User: A phenylalanine flanked by a leucine and a lysine sits on a helix of my target, the single-stranded DNA-binding protein from a 16SrIII phytoplasma. I want to understand how a nanobody might bind there.

The target sequence is: MINKVILVGRITKDPELYFINGNIPLVRFILAVNRNFINNEGDKEADFIRCVVWNKIAENLFKYVVKGSLIGVEGRIKVNVIDKDKEEKKFITEVQCQSIQYLDFKKEK

The starting nanobody is: EVQLVESGGGLVQTGDSLRLSCAASGSSLSRALLAWFRQAPGKQRELVARVTPSGSASYADFAKVRFTISRDTAKQTVYLQMSSLRPEDTAVYYCAVFRPKDDYWGQGTQVTVSS

Computed backbone of the complex, before any changes:
């Protein structure tokens, strides 16, 4: 079944690289994606999208990206359900990034 | 090829300061991203600090106030200044050099903070 996400936005924090399960690289980040419209109060709104990236793509993102960097993201939606002995389910939605396009060349020398 | 030699680790007391050094040989660090990571027993290796080729530094939340990363390009050395050390900072600290086509890691230096 079709599951595709394409986003352009700015990373909200400097990326942090982790190594899990025997040295698998991982970066989790929040992408700020501006909406194309200004609301009735004259403010420009943004969506804050939880993203995750693995392996070589994670290492590359860590190498090239700082807070505020403009990147393109191609990936898929994954929804995790926190389902324990608890009475209340919690849903966590994130974009699993499959490719990253680096769009902010002004930050390079 | 780059070789990385860490130094400056050791046993210190809570509240002490410690400066880690990582000397690189073989190649210039001028276009590399330099970073410090740490790994405590039974935990994931985690970022402590990084500095970009342009000199922009960033830190993990636990390090923002107490730790400073810097580089000396002339000496081919990256530093981690640690202050107000706590027992939870006990770990092996690794220097890392990330370049577009190759990455290098040091062997690690032990930092132990006693209460």
């Amino acid at each position: 079944m079709i599951n595709k996400v394409i986003l352009v936005g700015r990373i909200t924090k400097d990326p942090e690289l982790y190594f899990i399960n025997g040295n698998i690289p991982l970066v989790r980040f929040i992408l700020a994606v501006n909406r194309n419209f200004i609301n009735n109060e004259g403010d420009k709104e943004a969506d804050f999208i939880r993203c995750v990236v693995w392996n070589k793509i994670a290492e590359n993102l860590f190498k090239y990206v700082v807070k505020g960097s403009l990147i393109g993201v191609e990936g898929r939606i994954k929804v995790n359900v926190i389902d324990k002995d608890k009475e209340e389910k919690k849903f966590i939605t994130e974009v699993q990034c499959q490719s990253i396009q680096y769009l902010d060349f002004k930050k390079e020398k | 090829e780059v070789q990385l030699v860490e130094s400056g680790g050791g046993l210190v007391q809570t509240g002490d300061s410690l400066r880690l050094s990582c000397a690189a040989s073989g190649s210039s660090l001028s276009r590399a991203l330099l970073a410090w990571f740490r790994q405590a027993p039974g935990k994931q290796r985690e970022l402590v600090a990084r500095v970009t080729p342009s000199g922009s530094a960033s830190y993990a939340d636990f390090a923002k106030v107490r730790f400073t990363i810097s580089r000396d390009t002339a000496k081919q050395t990256v530093y981690l200044q640690m202050s107000s050390l706590r027992p939870e900072d006990t770990a092996v600290y690794y220097c890392a050099v990330f370049r577009p086509k190759d990455d290098y890691w040091g062997q690690g230096t032990q930092v132990t903070v006693s209460s």

Expert: Every structure and outcome here is computed, and none has been checked by experiment. Residues are numbered sequentially along each chain, not by an antibody scheme. Each step makes one or more swaps in the nanobody and is compared with the baseline, the best design so far.

User: Is Leu33Met, in CDR1, worth synthesizing if I want tighter binding?

Expert: No, it is predicted to bind worse. A branched hydrophobic side chain becomes a longer, more flexible one. Neither the starting design nor this variant can be placed reliably on the target, so there are no contacts to explain the drop.

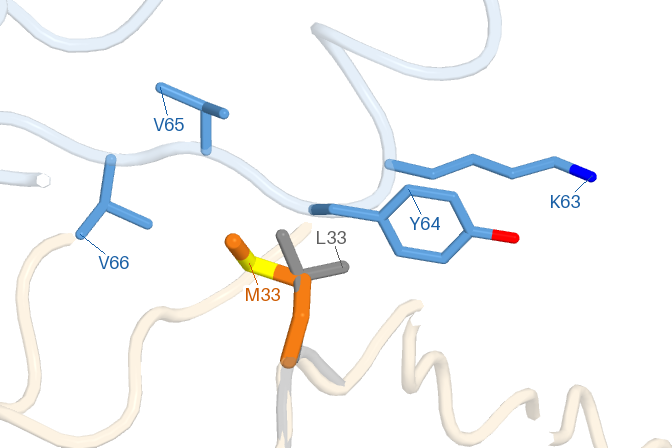
Leu33Met near target Lys63, Tyr64, Val65 and Val66, with the old binder laid onto the new pose, the old side chain gray, the new one orange and target residues blue. Each close-up shows one of several predicted models, with close polar atoms joined by dashes; the text follows the consensus of the predictions, so the two can differ.

User: How does Thr52Ser, in CDR2, alter recognition of the target?

Expert: Predicted recognition worsens. Serine keeps the hydroxyl and gives up a methyl group, but with both poses uncertain, the cause is unclear. The starting design remains the baseline.

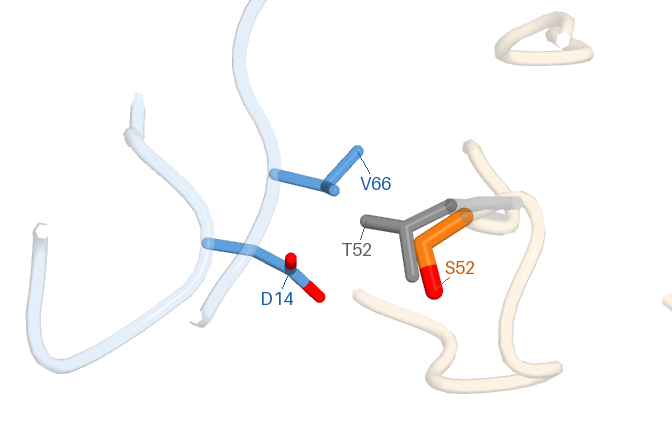
Thr52Ser near target Asp14 and Val66, with the old binder laid onto the new pose.

User: What do Leu33Val, Ser56His and Arg99Ser together do to affinity?

Expert: They raise predicted affinity greatly, and all three carry forward. The nanobody now has a well-defined pose. In CDR1, Val33 rests against target Lys63. In CDR2, His56 hydrogen-bonds to target Asp14 and lies against both it and Val66. In CDR3, Ser99 makes a backbone hydrogen bond to target Lys63.

Smaller side chains at 33 and 99 may make room for that lysine, while histidine offers both a polar group and a flat packing surface. Because the swaps arrive together, none can take the credit alone.

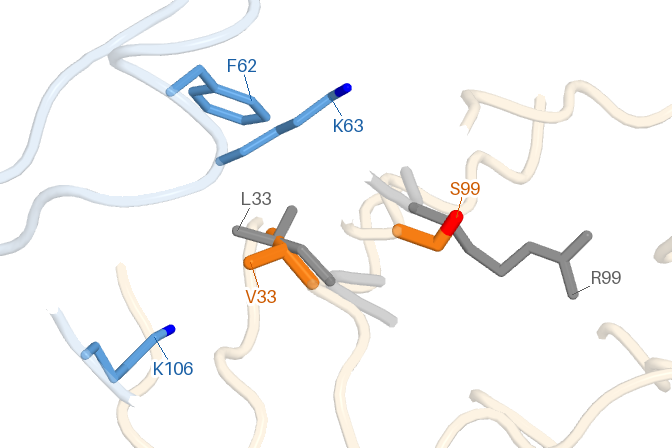
Leu33Val and Arg99Ser with target Phe62, Lys63 and Lys106.

User: Is a variant with Val33Ile, Ala35Leu and Pro100Val worth making?

Expert: No, it is expected to bind far worse, and its placement becomes unreliable. In the baseline, Val33 meets target Lys63, Ala35 of CDR1 sits against target Phe62, and Pro100 of CDR3 grazes target Lys63 and Tyr64. Larger residues at 33 and 35 could crowd the helix, and losing proline could loosen CDR3. This step cannot separate those possibilities.

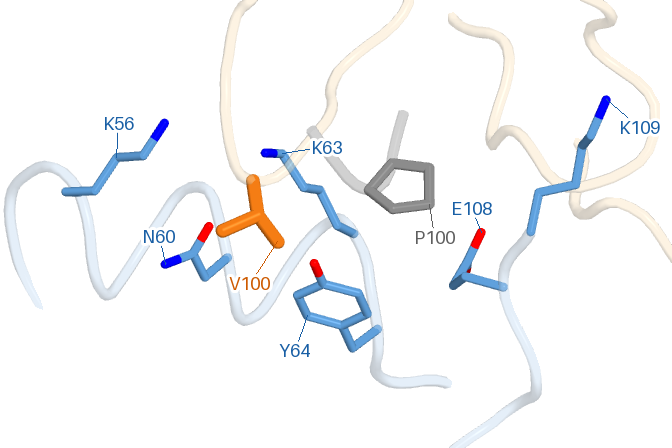
Pro100Val laid onto the earlier pose, with target residues including Lys56, Asn60, Lys63 and Tyr64.

User: How does Arg31Lys, in CDR1, change recognition?

Expert: Recognition is predicted to improve, so Lys31 joins the baseline. Arginine only brushes target Glu108, and lysine keeps the positive charge without making any lasting contact. The contacts do not account for the gain.

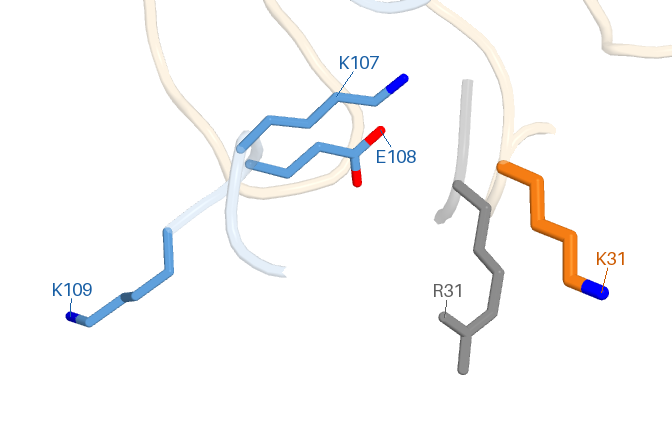
Arg31Lys with target Lys107, Glu108 and Lys109.

User: What happens to affinity with Arg50Asn, Ser99Thr and Asp103Phe?

Expert: Computed affinity falls sharply, and no dependable pose remains. In the baseline, Arg50 of CDR2 forms a salt bridge with target Asp14, leans on Pro15 and Phe62, and hydrogen-bonds to the backbone of Phe62 and Val65. Asparagine is probably too short to do all that, and it lacks the charge.

In CDR3, threonine adds a branch where Ser99 bonds to target Lys63. Phenylalanine removes the charge of Asp103, which pairs with the same lysine but also lies near target Glu59. Any of these swaps could contribute to the loss.

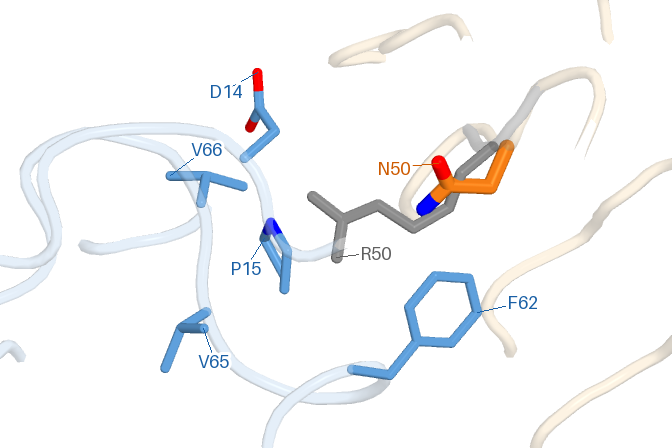
Arg50Asn laid onto the earlier pose, with target Asp14, Pro15, Phe62, Val65 and Val66.

User: Would Ser58Thr, Phe98Pro and Pro100Tyr be worth synthesizing together?

Expert: No, predicted binding is far worse, with no clear docking position. Baseline Ser58, in CDR2, touches target Asp14, while Phe98, in CDR3, nestles against target Leu17, Phe62 and Lys63. Proline at 98 removes that aromatic surface and constrains the backbone, and tyrosine at 100 puts a large ring where proline only skims the helix. Disruption of CDR3 is a plausible cause, though no swap is isolated.

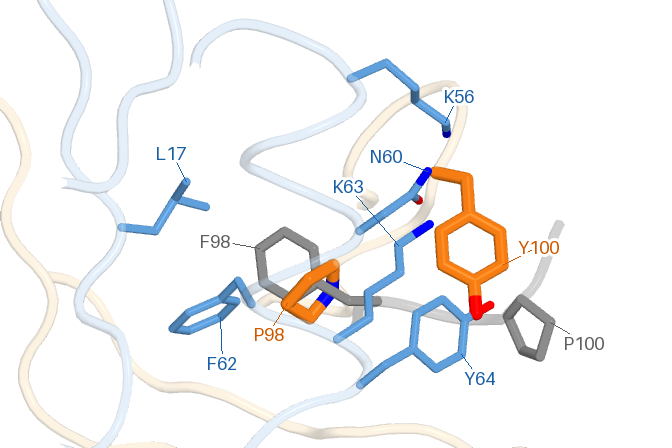
Phe98Pro and Pro100Tyr laid onto the earlier pose, with target residues including Leu17, Phe62, Lys63 and Tyr64.

User: How does Pro100Val alone affect recognition?

Expert: Modelled recognition becomes much worse, and the pose is again uncertain. Pro100 makes only light contact with target Lys63 and Tyr64, so its value may lie in its ring holding CDR3 in shape. That would fit both combinations that replace it, although it does not show that their other swaps are harmless.

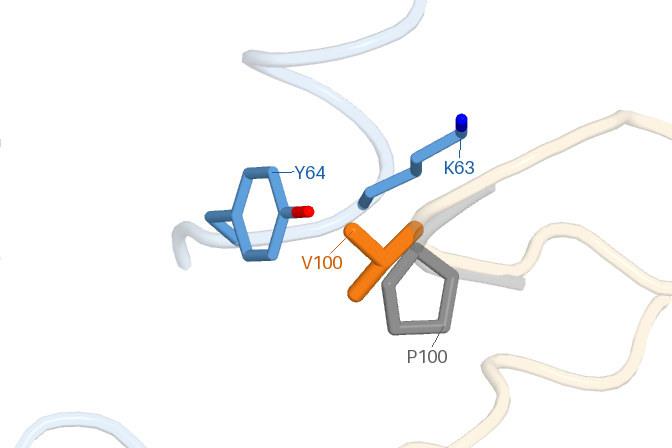
Pro100Val laid onto the earlier pose, beside target Lys63 and Tyr64.

User: What does Ala32Asn, in CDR1, do to affinity?

Expert: It lowers predicted affinity greatly, leaving no trustworthy pose. Ala32 has no persistent contact with the target, so the interface offers no direct explanation. A larger, polar residue might disturb the loop that positions neighbouring Val33.

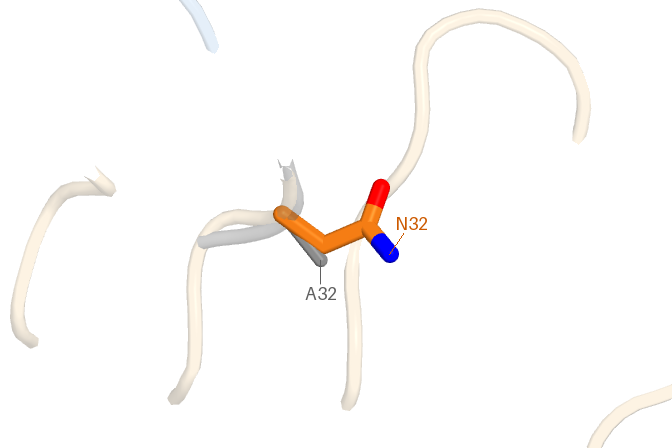
Ala32Asn laid onto the earlier pose, with no target residue close enough to draw.

User: Is Pro53Phe, in CDR2, worth making for tighter binding?

Expert: Probably not, as predicted binding is about the same. Neither proline nor phenylalanine engages the target consistently, so the added aromatic surface apparently finds no partner. The baseline keeps Pro53.

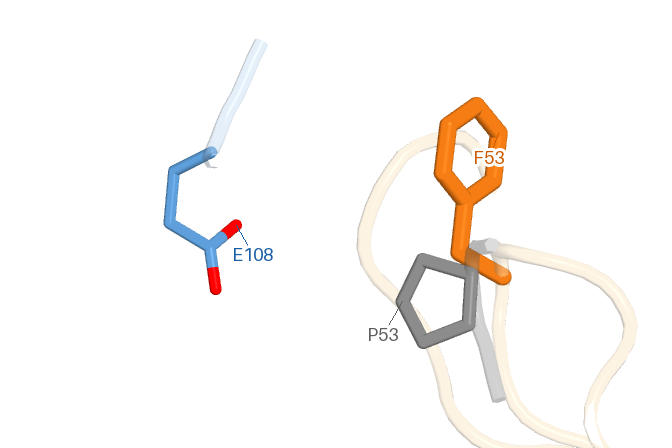
Pro53Phe with target Glu108.

User: How does His56Asn alter the way the nanobody recognises the target?

Expert: Recognition is predicted to worsen severely, and the nanobody loses its defined placement. His56 hydrogen-bonds to target Asp14 while fitting against Asp14 and Val66. Asparagine can also form hydrogen bonds, but like the original serine it is shorter and has no ring. This suggests that reach and packing matter here alongside polarity.

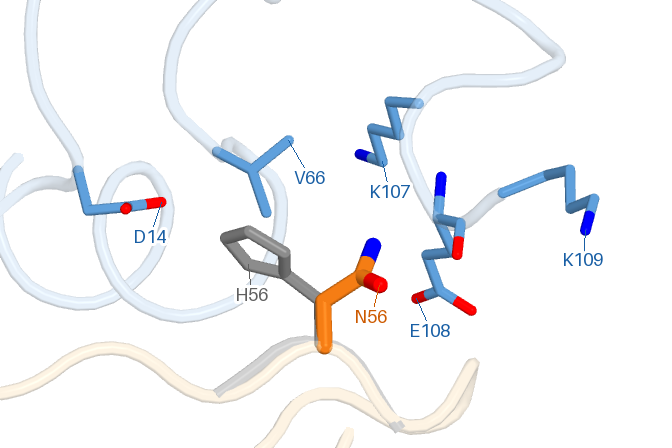
His56Asn laid onto the earlier pose, with target residues including Asp14 and Val66.

User: What does Asp103Ser do to affinity?

Expert: It raises predicted affinity, and Ser103 enters the baseline. Aspartate makes a salt bridge with target Lys63 but also holds its negative charge close to target Glu59. Neutral serine gives up the bridge and just grazes Glu59. Relieving the repulsion seems to be worth more than the bridge, so a charged residue has to be judged against all its neighbours.

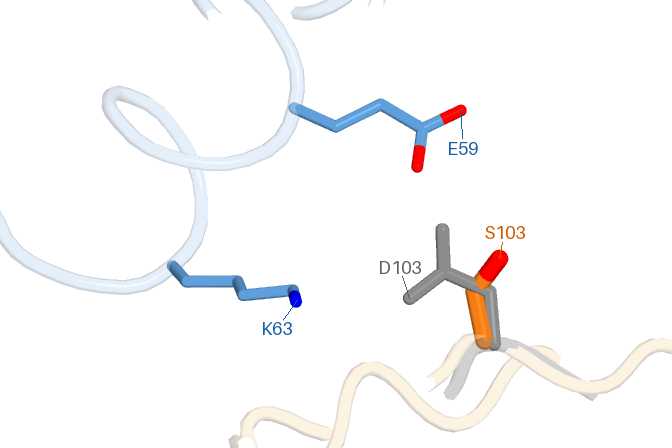
Asp103Ser with target Glu59 and Lys63.

User: Should I synthesize a variant with Phe98Leu, Asp102Tyr and Ser103Ala, all in CDR3?

Expert: No, it is expected to bind far worse and has no reliable pose. Leucine stays hydrophobic but lacks the flat ring that Phe98 sets against target Leu17, Phe62 and Lys63. Binder Asp102 has no stable target contact to lose, and alanine strips the hydroxyl from Ser103 near target Glu59. The lost ring is a reasonable suspect, but the three effects cannot be told apart.

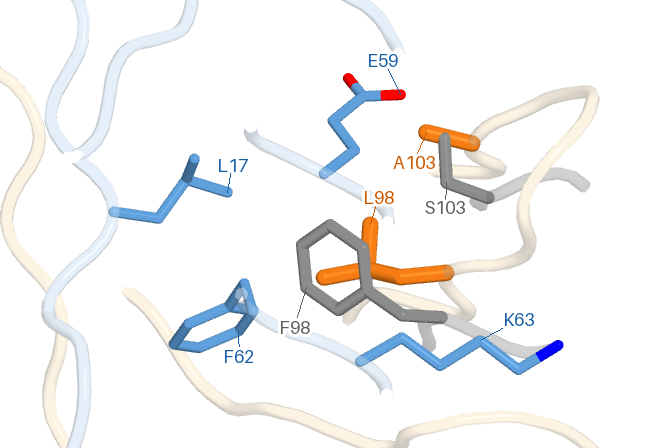
Phe98Leu and Ser103Ala with target Leu17, Glu59, Phe62 and Lys63.

User: How does Val33Ser change recognition?

Expert: Predicted recognition worsens, so Val33 stays. Serine gains a hydrogen bond to the backbone of target Lys63 but loses valine's packing against that residue. A hydroxyl must shed water to make such a bond, which may leave little net benefit. Compact nonpolar contact appears to suit this position better.

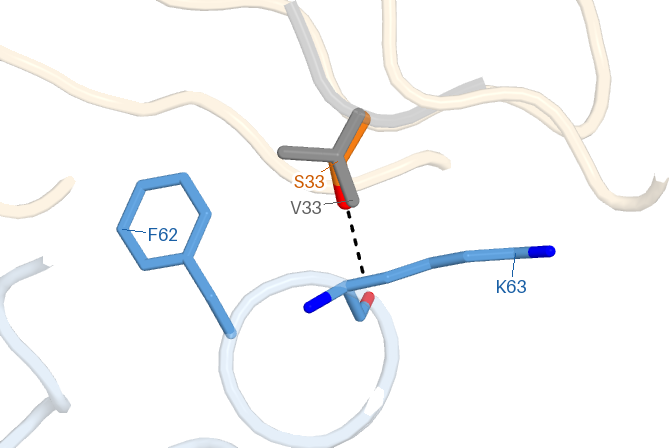
Val33Ser with target Phe62 and Lys63.

User: What does Arg50Trp do to affinity?

Expert: Computed affinity drops steeply, and the docking becomes uncertain. Tryptophan offers plenty of surface, but it cannot form arginine's salt bridge with target Asp14, and its rigid ring is unlikely to reproduce the hydrogen bonds to the backbone of target Phe62 and Val65. The site seems to need a long, positively charged hydrogen-bond donor, which also fits the earlier combination containing Arg50Asn.

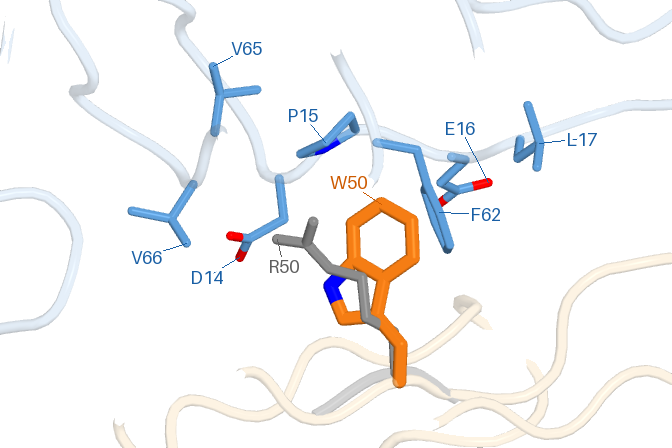
Arg50Trp laid onto the earlier pose, with target residues including Asp14, Pro15, Phe62 and Val65.

User: Is Thr52Ile worth synthesizing?

Expert: Probably not, since modelled binding looks unchanged, and Thr52 is retained. Both side chains make only glancing contact with target Val66, so the hydroxyl seems dispensable. Both are also branched, unlike the serine that fares worse, although that comparison comes from a different baseline.

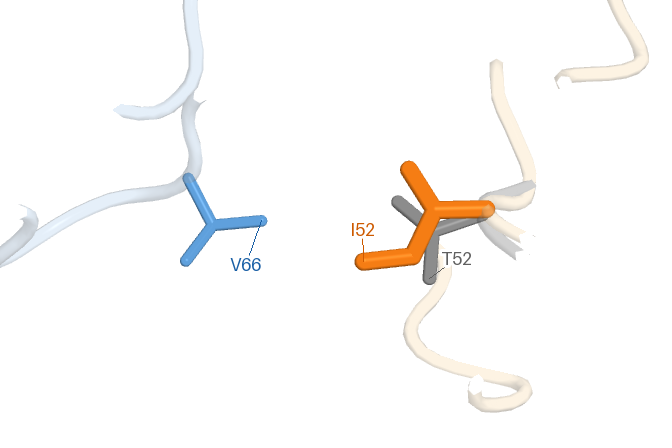
Thr52Ile beside target Val66.

User: How does Ser54Tyr, in CDR2, affect recognition?

Expert: Predicted recognition is essentially unchanged, so the baseline keeps Ser54. Serine has no regular partner on the target, whereas tyrosine reaches across to lie against target Lys107. That lysine is near the end of the chain and may be too mobile for the contact to add much.

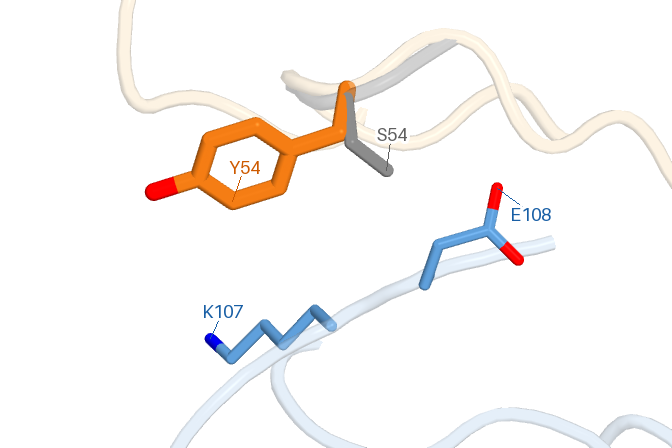
Ser54Tyr with target Lys107 and Glu108.

User: Which design is best overall?

Expert: It is the one carrying Arg31Lys, Leu33Val, Ser56His, Arg99Ser and Asp103Ser. It is predicted to bind far better than the start, though confidence in its interface is only moderate.

Its sequence is: EVQLVESGGGLVQTGDSLRLSCAASGSSLSKAVLAWFRQAPGKQRELVARVTPSGHASYADFAKVRFTISRDTAKQTVYLQMSSLRPEDTAVYYCAVFSPKDSYWGQGTQVTVSS

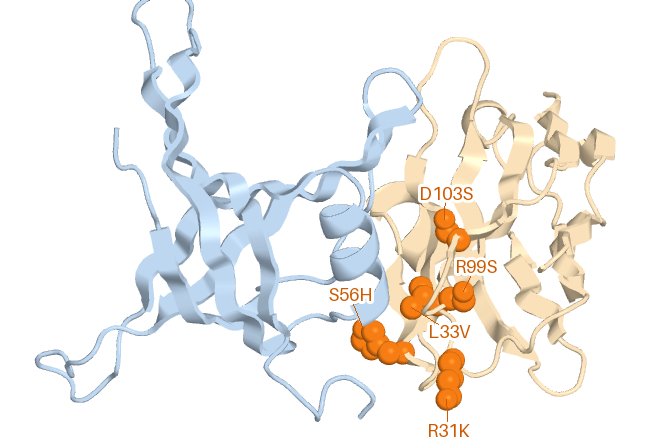
The whole final complex, with the target pale blue, the binder pale orange and the side chains that differ from the start as orange spheres.

User: What does this target want from a binder?

Expert: The predictions favor hydrophobic cover over target Phe62, Leu17 and Phe19. Binder Ala35, Phe98 and the framework residues Phe37 and Leu47 gather around Phe62, while Phe37 and Trp105 meet Phe19. The framework's role rests on the modelled pose alone, and positions 35 and 98 change only in combination with others.

Beside that patch, target Asp14 is best served by a long, positive arginine at binder position 50 and a hydrogen-bonding histidine ring at 56, with Ser58 alongside. Around target Lys63, the predictions favor compact, nonpolar Val33, a backbone hydrogen bond from Ser99, and proline at 100. Near target Glu59, they prefer a neutral serine at 103 to an acid.

They argue against replacing binder Arg50, His56 or Pro100, putting asparagine in place of Ala32, or trading the packing at 33 for a hydrogen bond. Extra bulk at 52, 53 or 54 is tolerated but brings no predicted gain.